# Reading a minibinder interface with leucine-responsive regulatory protein

The target is leucine-responsive regulatory protein from Pseudomonadota.

Target sequence: MLDQIDKNLLAALQENAHLTAQDLSERLNMSASQAGRRRQKLEAEGYIKTYRAHVDAARIGLNVQAFVQVHLATHGPEQARNFARMIELRPEITSVWTLTGDADYLLRVYCADLAALNVLIHDVILPHPTVARVQSQIVMDQLKQDAPLPT

Starting binder: MKVRQVTVPLSQADENTRQELARLERENYALVYLETELLKGGLARVTIRYETAEEYERRKRAHR

Modelled complex:
Amino acid sequence: MLDQIDKNLLAALQENAHLTAQDLSERLNMSASQAGRRRQKLEAEGYIKTYRAHVDAARIGLNVQAFVQVHLATHGPEQARNFARMIELRPEITSVWTLTGDADYLLRVYCADLAALNVLIHDVILPHPTVARVQSQIVMDQLKQDAPLPT
Amino acid sequence: MKVRQVTVPLSQADENTRQELARLERENYALVYLETELLKGGLARVTIRYETAEEYERRKRAHR
């Protein structure tokens, strides 16, 4: 269970993961050893899952960001697992969700250009036997980045 | 917003769409939406929604 101190620590780390135990102690009005133990506990218990750099896609040549909805034709848990395995292998697909509603999967995709997106859709995703329809929307602009989760 | 829809064998969908995307670029259009639906007999229906690059950029900036 998270107390308010743990919530404040999570908020601070989401803003700046480089904060030291000393930095946290000053912000949260506790000893550095307490801050360190709380951080380690939050990591060990999985409240803090990972630390990752955020990269500017355009600067590294990924000029197309798209959200791709996939509808499966139906059937069976083996085919769904096979599809999931296939999309896991594609580095262009950076996030995958199962959804309620009409679409079965939502994919977040980064590609160098529209030609690469076309290949992913028509030569990789659609030929998979479980897939019936693929709809792609091109991101015009991402107005808000992945903001810290409220605590 | 403009719409183009064609039905081709699935084996031809990549090439057909590549040609359409190249045409959009040459004619200064921006792709907005791409859909491909598998039909009976190995056919695929490809739907493209697009607009002029000028309209696209204007809408993009209008979001503040």
């Amino acid at each position: 269970m998270l107390d308010q101190i743990d919530k404040n620590l999570l908020a601070a780390l989401q803003e700046n993961a480089h904060l030291t135990a000393q930095d946290l102690s000053e912000r949260l009005n506790m000893s550095a050893s307490q801050a360190g133990r709380r951080r380690q506990k939050l990591e060990a218990e999985g409240y803090i899952k990972t630390y990752r750099a955020h990269v500017d896609a355009a600067r590294i040549g990924l000029n197309v960001q798209a959200f791709v909805q996939v509808h499966l034709a139906t059937h069976g848990p083996e085919q769904a697992r096979n599809f999931a395995r296939m999309i896991e292998l594609r580095p262009e697909i950076t996030s995958v969700w199962t959804l309620t509603g009409d679409a079965d999967y939502l994919l977040r995709v980064y590609c160098a250009d529209l030609a690469a997106l076309n290949v992913l859709i028509h030569d990789v995703i659609l030929p998979h036997p479980t897939v019936a329809r693929v709809q792609s929307q091109i991101v015009m602009d991402q107005l808000k980045q992945d903001a810290p989760l409220p605590t | 917003m403009k719409v183009r829809q064609v039905t081709v064998p699935l084996s031809q969908a990549d090439e057909n769409t590549r040609q359409e995307l190249a045409r959009l670029e040459r004619e200064n259009y921006a792709l907005v939406y791409l859909e491909t639906e598998l039909l009976k007999g190995g056919l695929a229906r490809v739907t493209i929604r697009y607009e002029t690059a000028e309209e696209y950029e204007r809408r993009k900036r209008a979001h503040r």

Every structure and binding effect described here is computed, and none has been measured.

## 1. L21->A + E37->T

The starting binder is our first baseline. Its L21, in helix 1, touches target L114 and N118, while its E37, in strand 2, lies against target R133.

The mutant ranks far lower, with no reliable bound structure. Shortening the leucine may remove useful hydrophobic packing, but the two changes cannot be separated here.

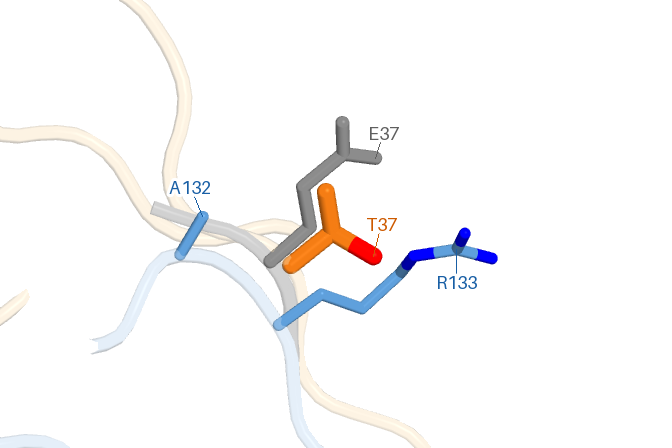
E37->T near target A132 and R133, with the old side chain gray, the new one orange and target residues blue. These views use one predicted model apiece and draw its polar contacts as dashes; some don't hold up in repeat predictions, and the text doesn't count them.

## 2. E35->K + R59->K

Binder E35, in strand 2, forms a salt bridge with target R133 and touches Q135. Binder R59, in helix 2, rests on target M140.

This pair also ranks far lower, and its placement is uncertain. R59->K preserves charge, so repulsion between K35 and the target arginine is the likelier cause, though unproven.

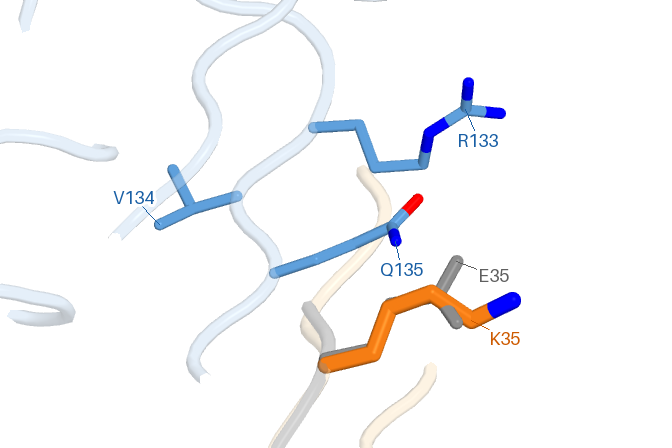
E35->K beside target R133, V134 and Q135.

## 3. T36->M

T36 in binder strand 2 hydrogen bonds to target H122, touches L126 and pairs with the V134 backbone.

With methionine, the design ranks far lower and yields no trustworthy complex. The longer side chain lacks a hydroxyl and probably crowds a site that fits threonine.

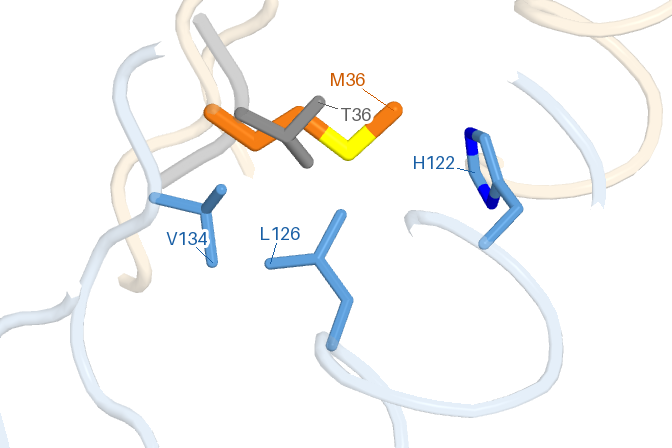
T36->M with target H122, L126 and V134.

## 4. E35->F

An aromatic ring replaces the glutamate that contacts target R133 and Q135.

The ranking hardly moves, so the baseline stays. F35 touches both residues without a salt bridge, suggesting that a negative charge is optional here.

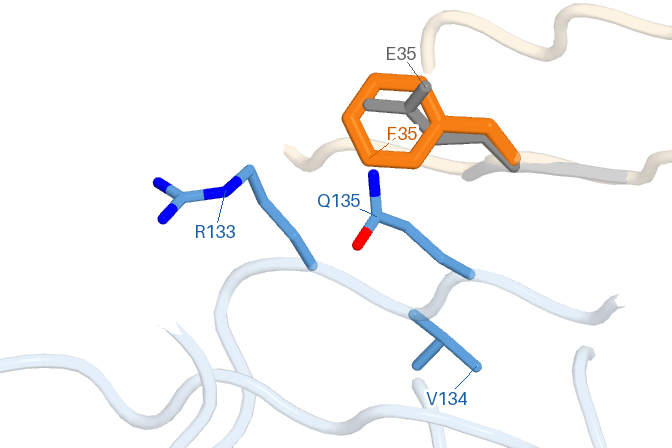
E35->F alongside target R133, V134 and Q135.

## 5. L31->P

Binder L31, early in strand 2, sits against target L114 and I138.

The mutant ranks higher and becomes the baseline. P31 keeps only the L114 contact, and binder T36 packs less against target H122, so added contact cannot explain the gain. A more compact residue may simply fit better.

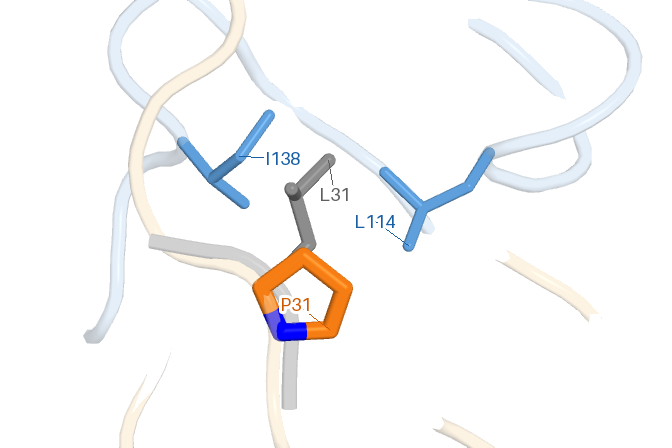
L31->P near target L114 and I138.

## 6. T17->I

T17 on binder helix 1 meets target N118 and H122.

Isoleucine ranks about level with the baseline and is not kept. It reaches the same two residues, so the threonine hydroxyl appears dispensable.

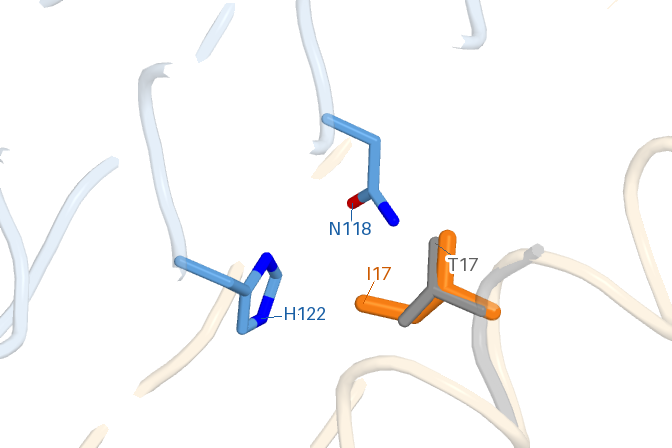
T17->I facing target N118 and H122.

## 7. E35->R

In this baseline, binder E35 lies against target R133 and Q135.

Arginine ranks far lower. It retains both contacts but brings a positive charge close to target R133. Repulsion would fit this result, the earlier lysine mutant and the tolerance for neutral phenylalanine.

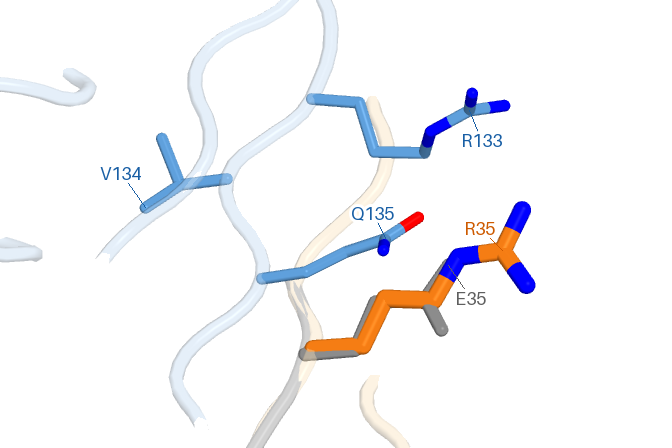
E35->R next to target R133, V134 and Q135.

## 8. L34->Q

Binder L34 pairs with target S136 through a backbone hydrogen bond.

The design ranks far lower with glutamine. That bond survives, so the contacts leave the drop unexplained. Possibly a polar amide is poorly suited to the neighborhood of target L117 and I121.

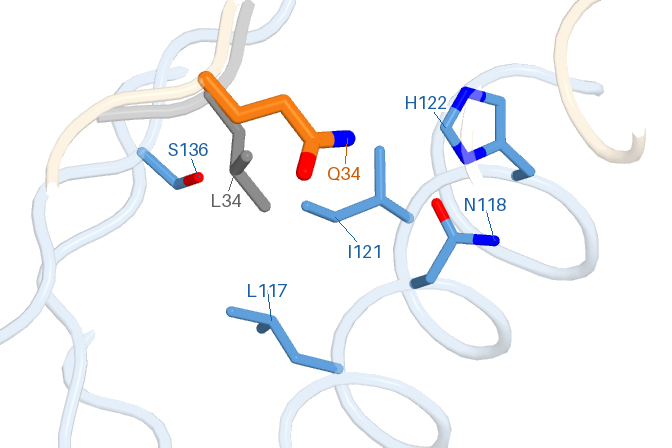
L34->Q among target L117, N118, I121, H122 and S136.

## 9. E37->V

This change removes the acidic side chain at binder position 37, which leans on target R133.

The rank is essentially unchanged, and glutamate stays. Valine also touches the arginine, suggesting that charge contributes little at this position.

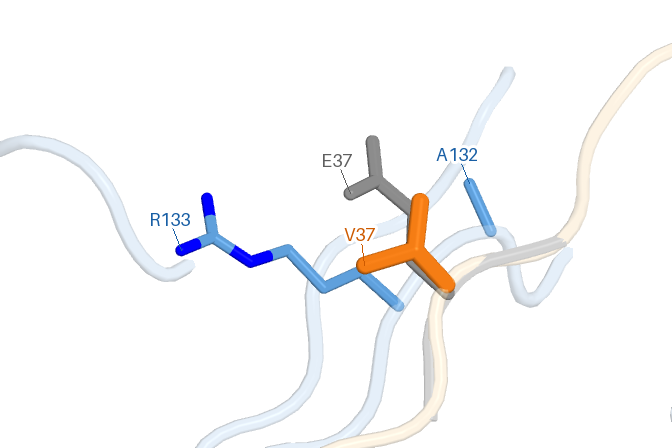
E37->V beside target A132 and R133.

## 10. L38->K

Binder L38, late in strand 2, touches target L126 and A132 and shares a backbone hydrogen bond with the latter.

Lysine ranks far higher and joins P31 in the baseline. K38 preserves the strand pairing, lies against target L126 and V131, and hydrogen bonds to the backbones of L126, H128 and V131. Its amino group probably satisfies carbonyl oxygens in this target loop, which leucine cannot do, while its carbon chain still provides packing.

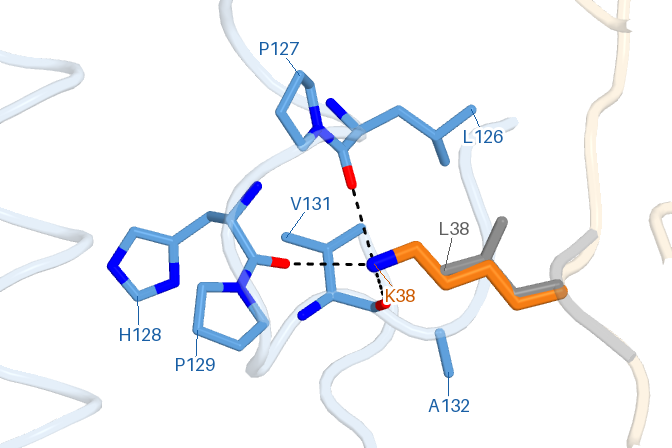
L38->K at target L126, P127, H128, P129, V131 and A132.

## 11. L34->D

Aspartate replaces the binder leucine whose backbone pairs with target S136.

This mutant ranks lower. The pairing holds, but binder T36 trades its hydrogen bond to target H122 for packing, and binder T17 loses touch with that histidine. As with glutamine, a polar group may be unwelcome in hydrophobic surroundings.

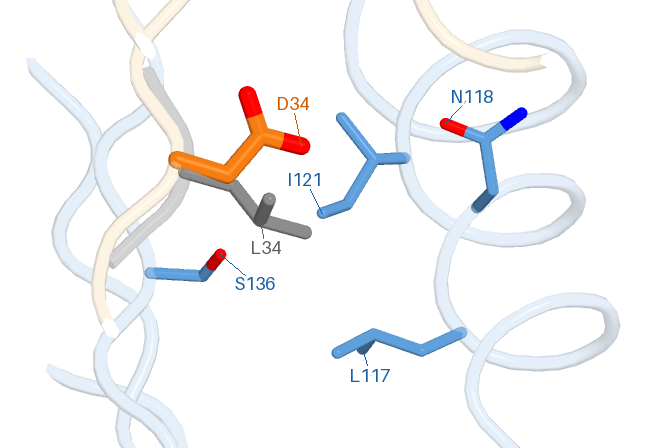
L34->D with target L117, N118, I121 and S136.

## 12. D14->F + E35->D

D14 in binder helix 1 hydrogen bonds to target N118, touches H122 and sits near the similarly charged D123. Binder E35 contacts target R133 and Q135.

Together the changes rank higher, and both enter the baseline. F14 covers target N118, V119 and H122, with a backbone hydrogen bond to N118, while D35 forms a salt bridge with target R133. Binder L10 also gains contact with target L126. Broader packing, relief of repulsion and the salt bridge could each contribute.

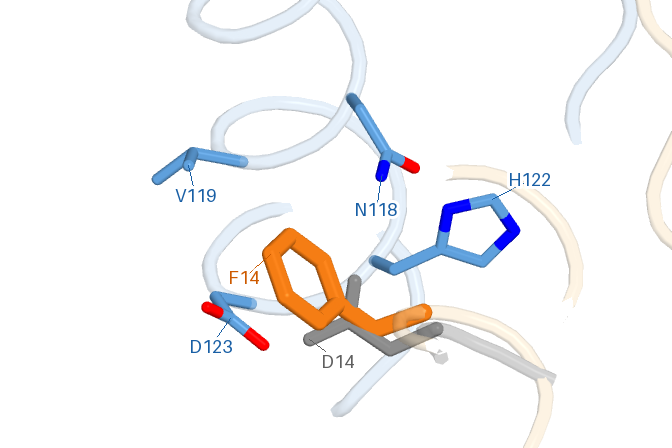
D14->F against target N118, V119, H122 and D123.

## 13. A13->N

The methyl group of A13, in binder helix 1, rests against target H122.

Asparagine ranks lower. It only grazes target D123, and the helix contacts rearrange: binder R18 gains a salt bridge to D123, but binder L10 and F14 lose target L126 and N118, respectively. The larger residue seems to disturb how the helix sits.

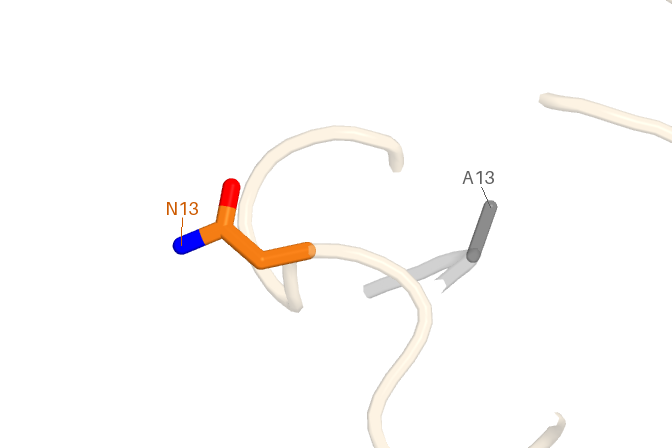
A13->N, with the old binder overlaid on the new pose and no target residue near enough to draw.

## 14. S11->E + P31->A

Binder S11, in helix 1, has no consistent target contact, and P31 touches target L114.

The result is roughly a tie, leaving the baseline in place. E11 finds no steady partner either, and A31 just brushes target L114 and I138. This hints that compactness matters more at position 31 than the proline ring itself.

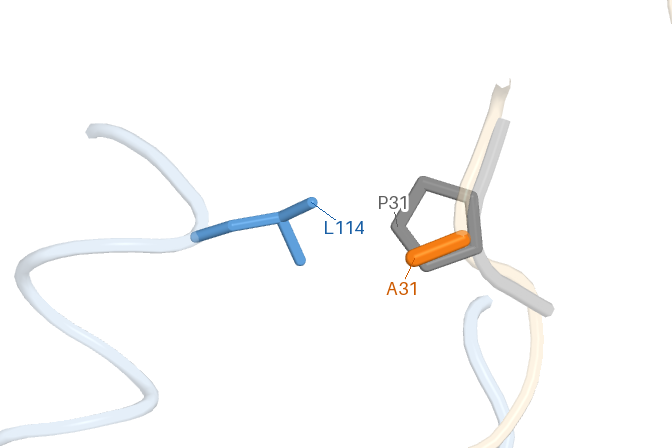
P31->A beside target L114.

## 15. A13->E

Glutamate replaces the small binder alanine that meets target H122.

The mutant ranks lower. E13 hydrogen bonds to the histidine, yet binder L10, T17 and L21 lose their respective contacts with target L126, H122 and L114. One new bond apparently cannot make up for disrupted packing along the helix.

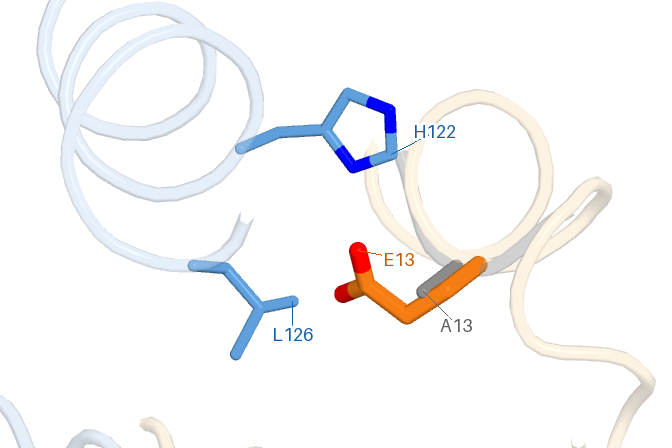
A13->E near target H122 and L126.

## 16. F14->L + D35->N

Binder F14 spans target N118, V119 and H122, while D35 makes a salt bridge to target R133 and touches Q135.

This combination ranks about the same and is not carried forward. L14 preserves the ring's contacts, and N35 touches the arginine without a salt bridge. Neither aromaticity nor that charge pair looks essential, although the changes could offset each other.

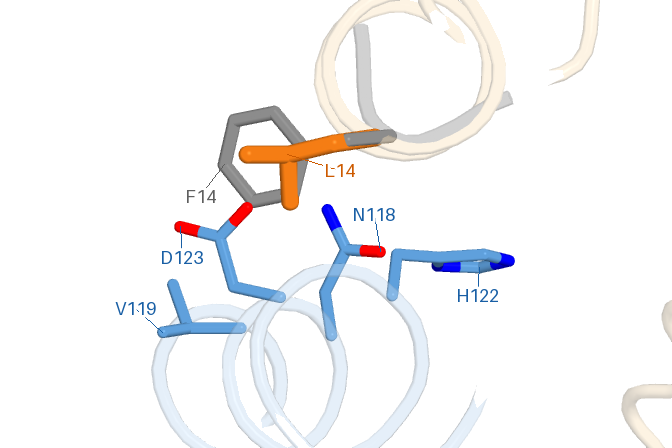
F14->L with target N118, V119, H122 and D123.

## 17. Y56->I

Y56 in binder helix 2 lies on target M140.

Swapping it leaves the rank about where it was, so tyrosine stays. Isoleucine meets the same methionine, which seems to accept either hydrophobic surface.

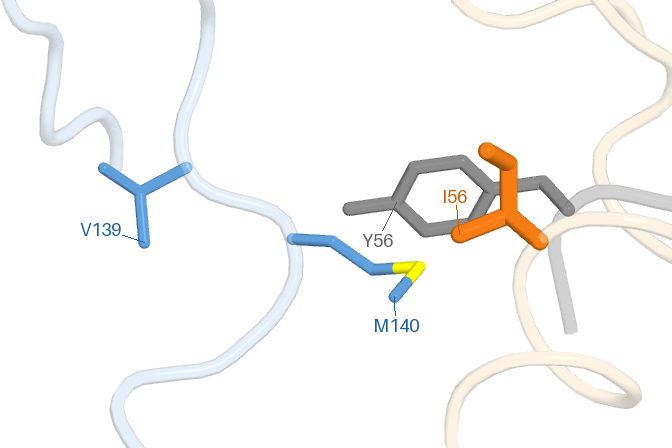
Y56->I next to target V139 and M140.

## 18. E37->K

This change reverses the charge of binder E37, which touches target R133.

The mutant ranks on a par with the baseline and is not adopted. K37 keeps the contact despite the like charges. Perhaps its tip can escape toward solvent more easily than one at position 35, but the contacts do not settle this.

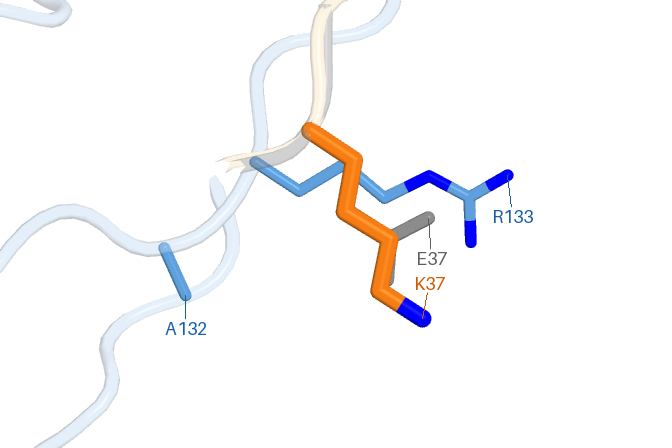
E37->K alongside target A132 and R133.

## 19. F14->W

A larger ring replaces binder F14, which covers target N118, V119 and H122.

Tryptophan makes no real difference to the ranking, and phenylalanine remains. W14 has the same partners and backbone hydrogen bond, so its extra area apparently adds little.

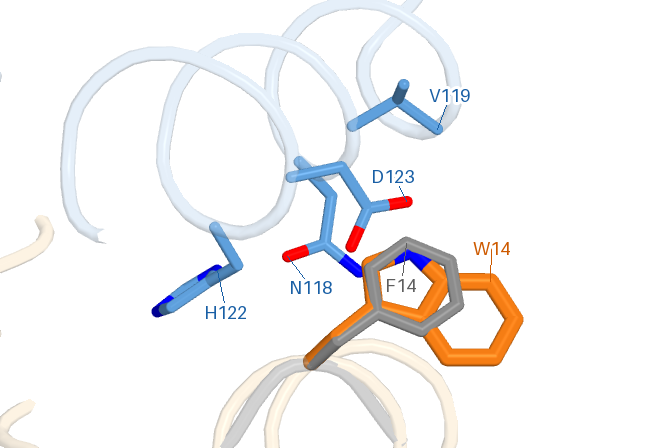
F14->W facing target N118, V119, H122 and D123.

## What the predictions favor

The best design carries D14->F + L31->P + E35->D + L38->K. It ranks far higher than the start and has a confidently predicted interface.

Final binder: MKVRQVTVPLSQAFENTRQELARLERENYAPVYLDTEKLKGGLARVTIRYETAEEYERRKRAHR

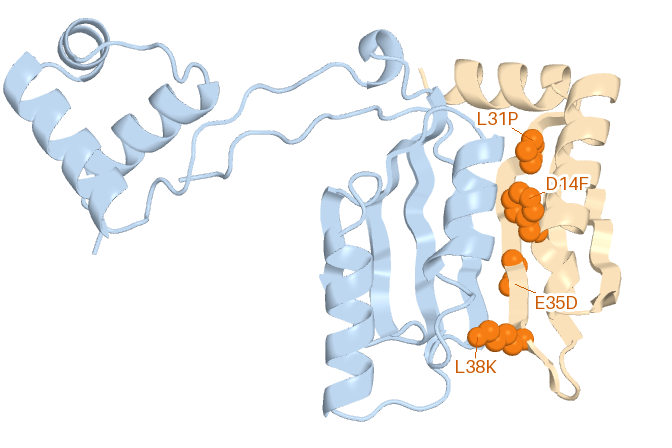
The final complex, with the target pale blue, the binder pale orange and side chains that differ from the start as orange spheres.

The predictions favor a binder strand whose positions 32, 34, 36 and 38 pair with the backbones of target I138, S136, V134 and A132. Along that strand they prefer hydrophobic leucine at 34, threonine at 36 and a compact residue at 31. Lysine at 38, reaching the backbone of the target loop, gives the largest gain. Binder position 35 accepts acidic or neutral residues, while 37 tolerates glutamate, valine or lysine.

Binder helix 1 covers the area around target N118 and H122. It fares best with small alanine at 13 and accommodates phenylalanine, leucine or tryptophan at 14. Binder L21 is probably worth keeping, since the tolerance at 37 makes L21->A the main suspect in the first mutant. In helix 2, tyrosine or isoleucine at 56 serves against target M140.

The changes predicted to weaken binding are a positive charge at binder position 35, polar residues at 34, methionine at 36 and larger polar side chains at 13.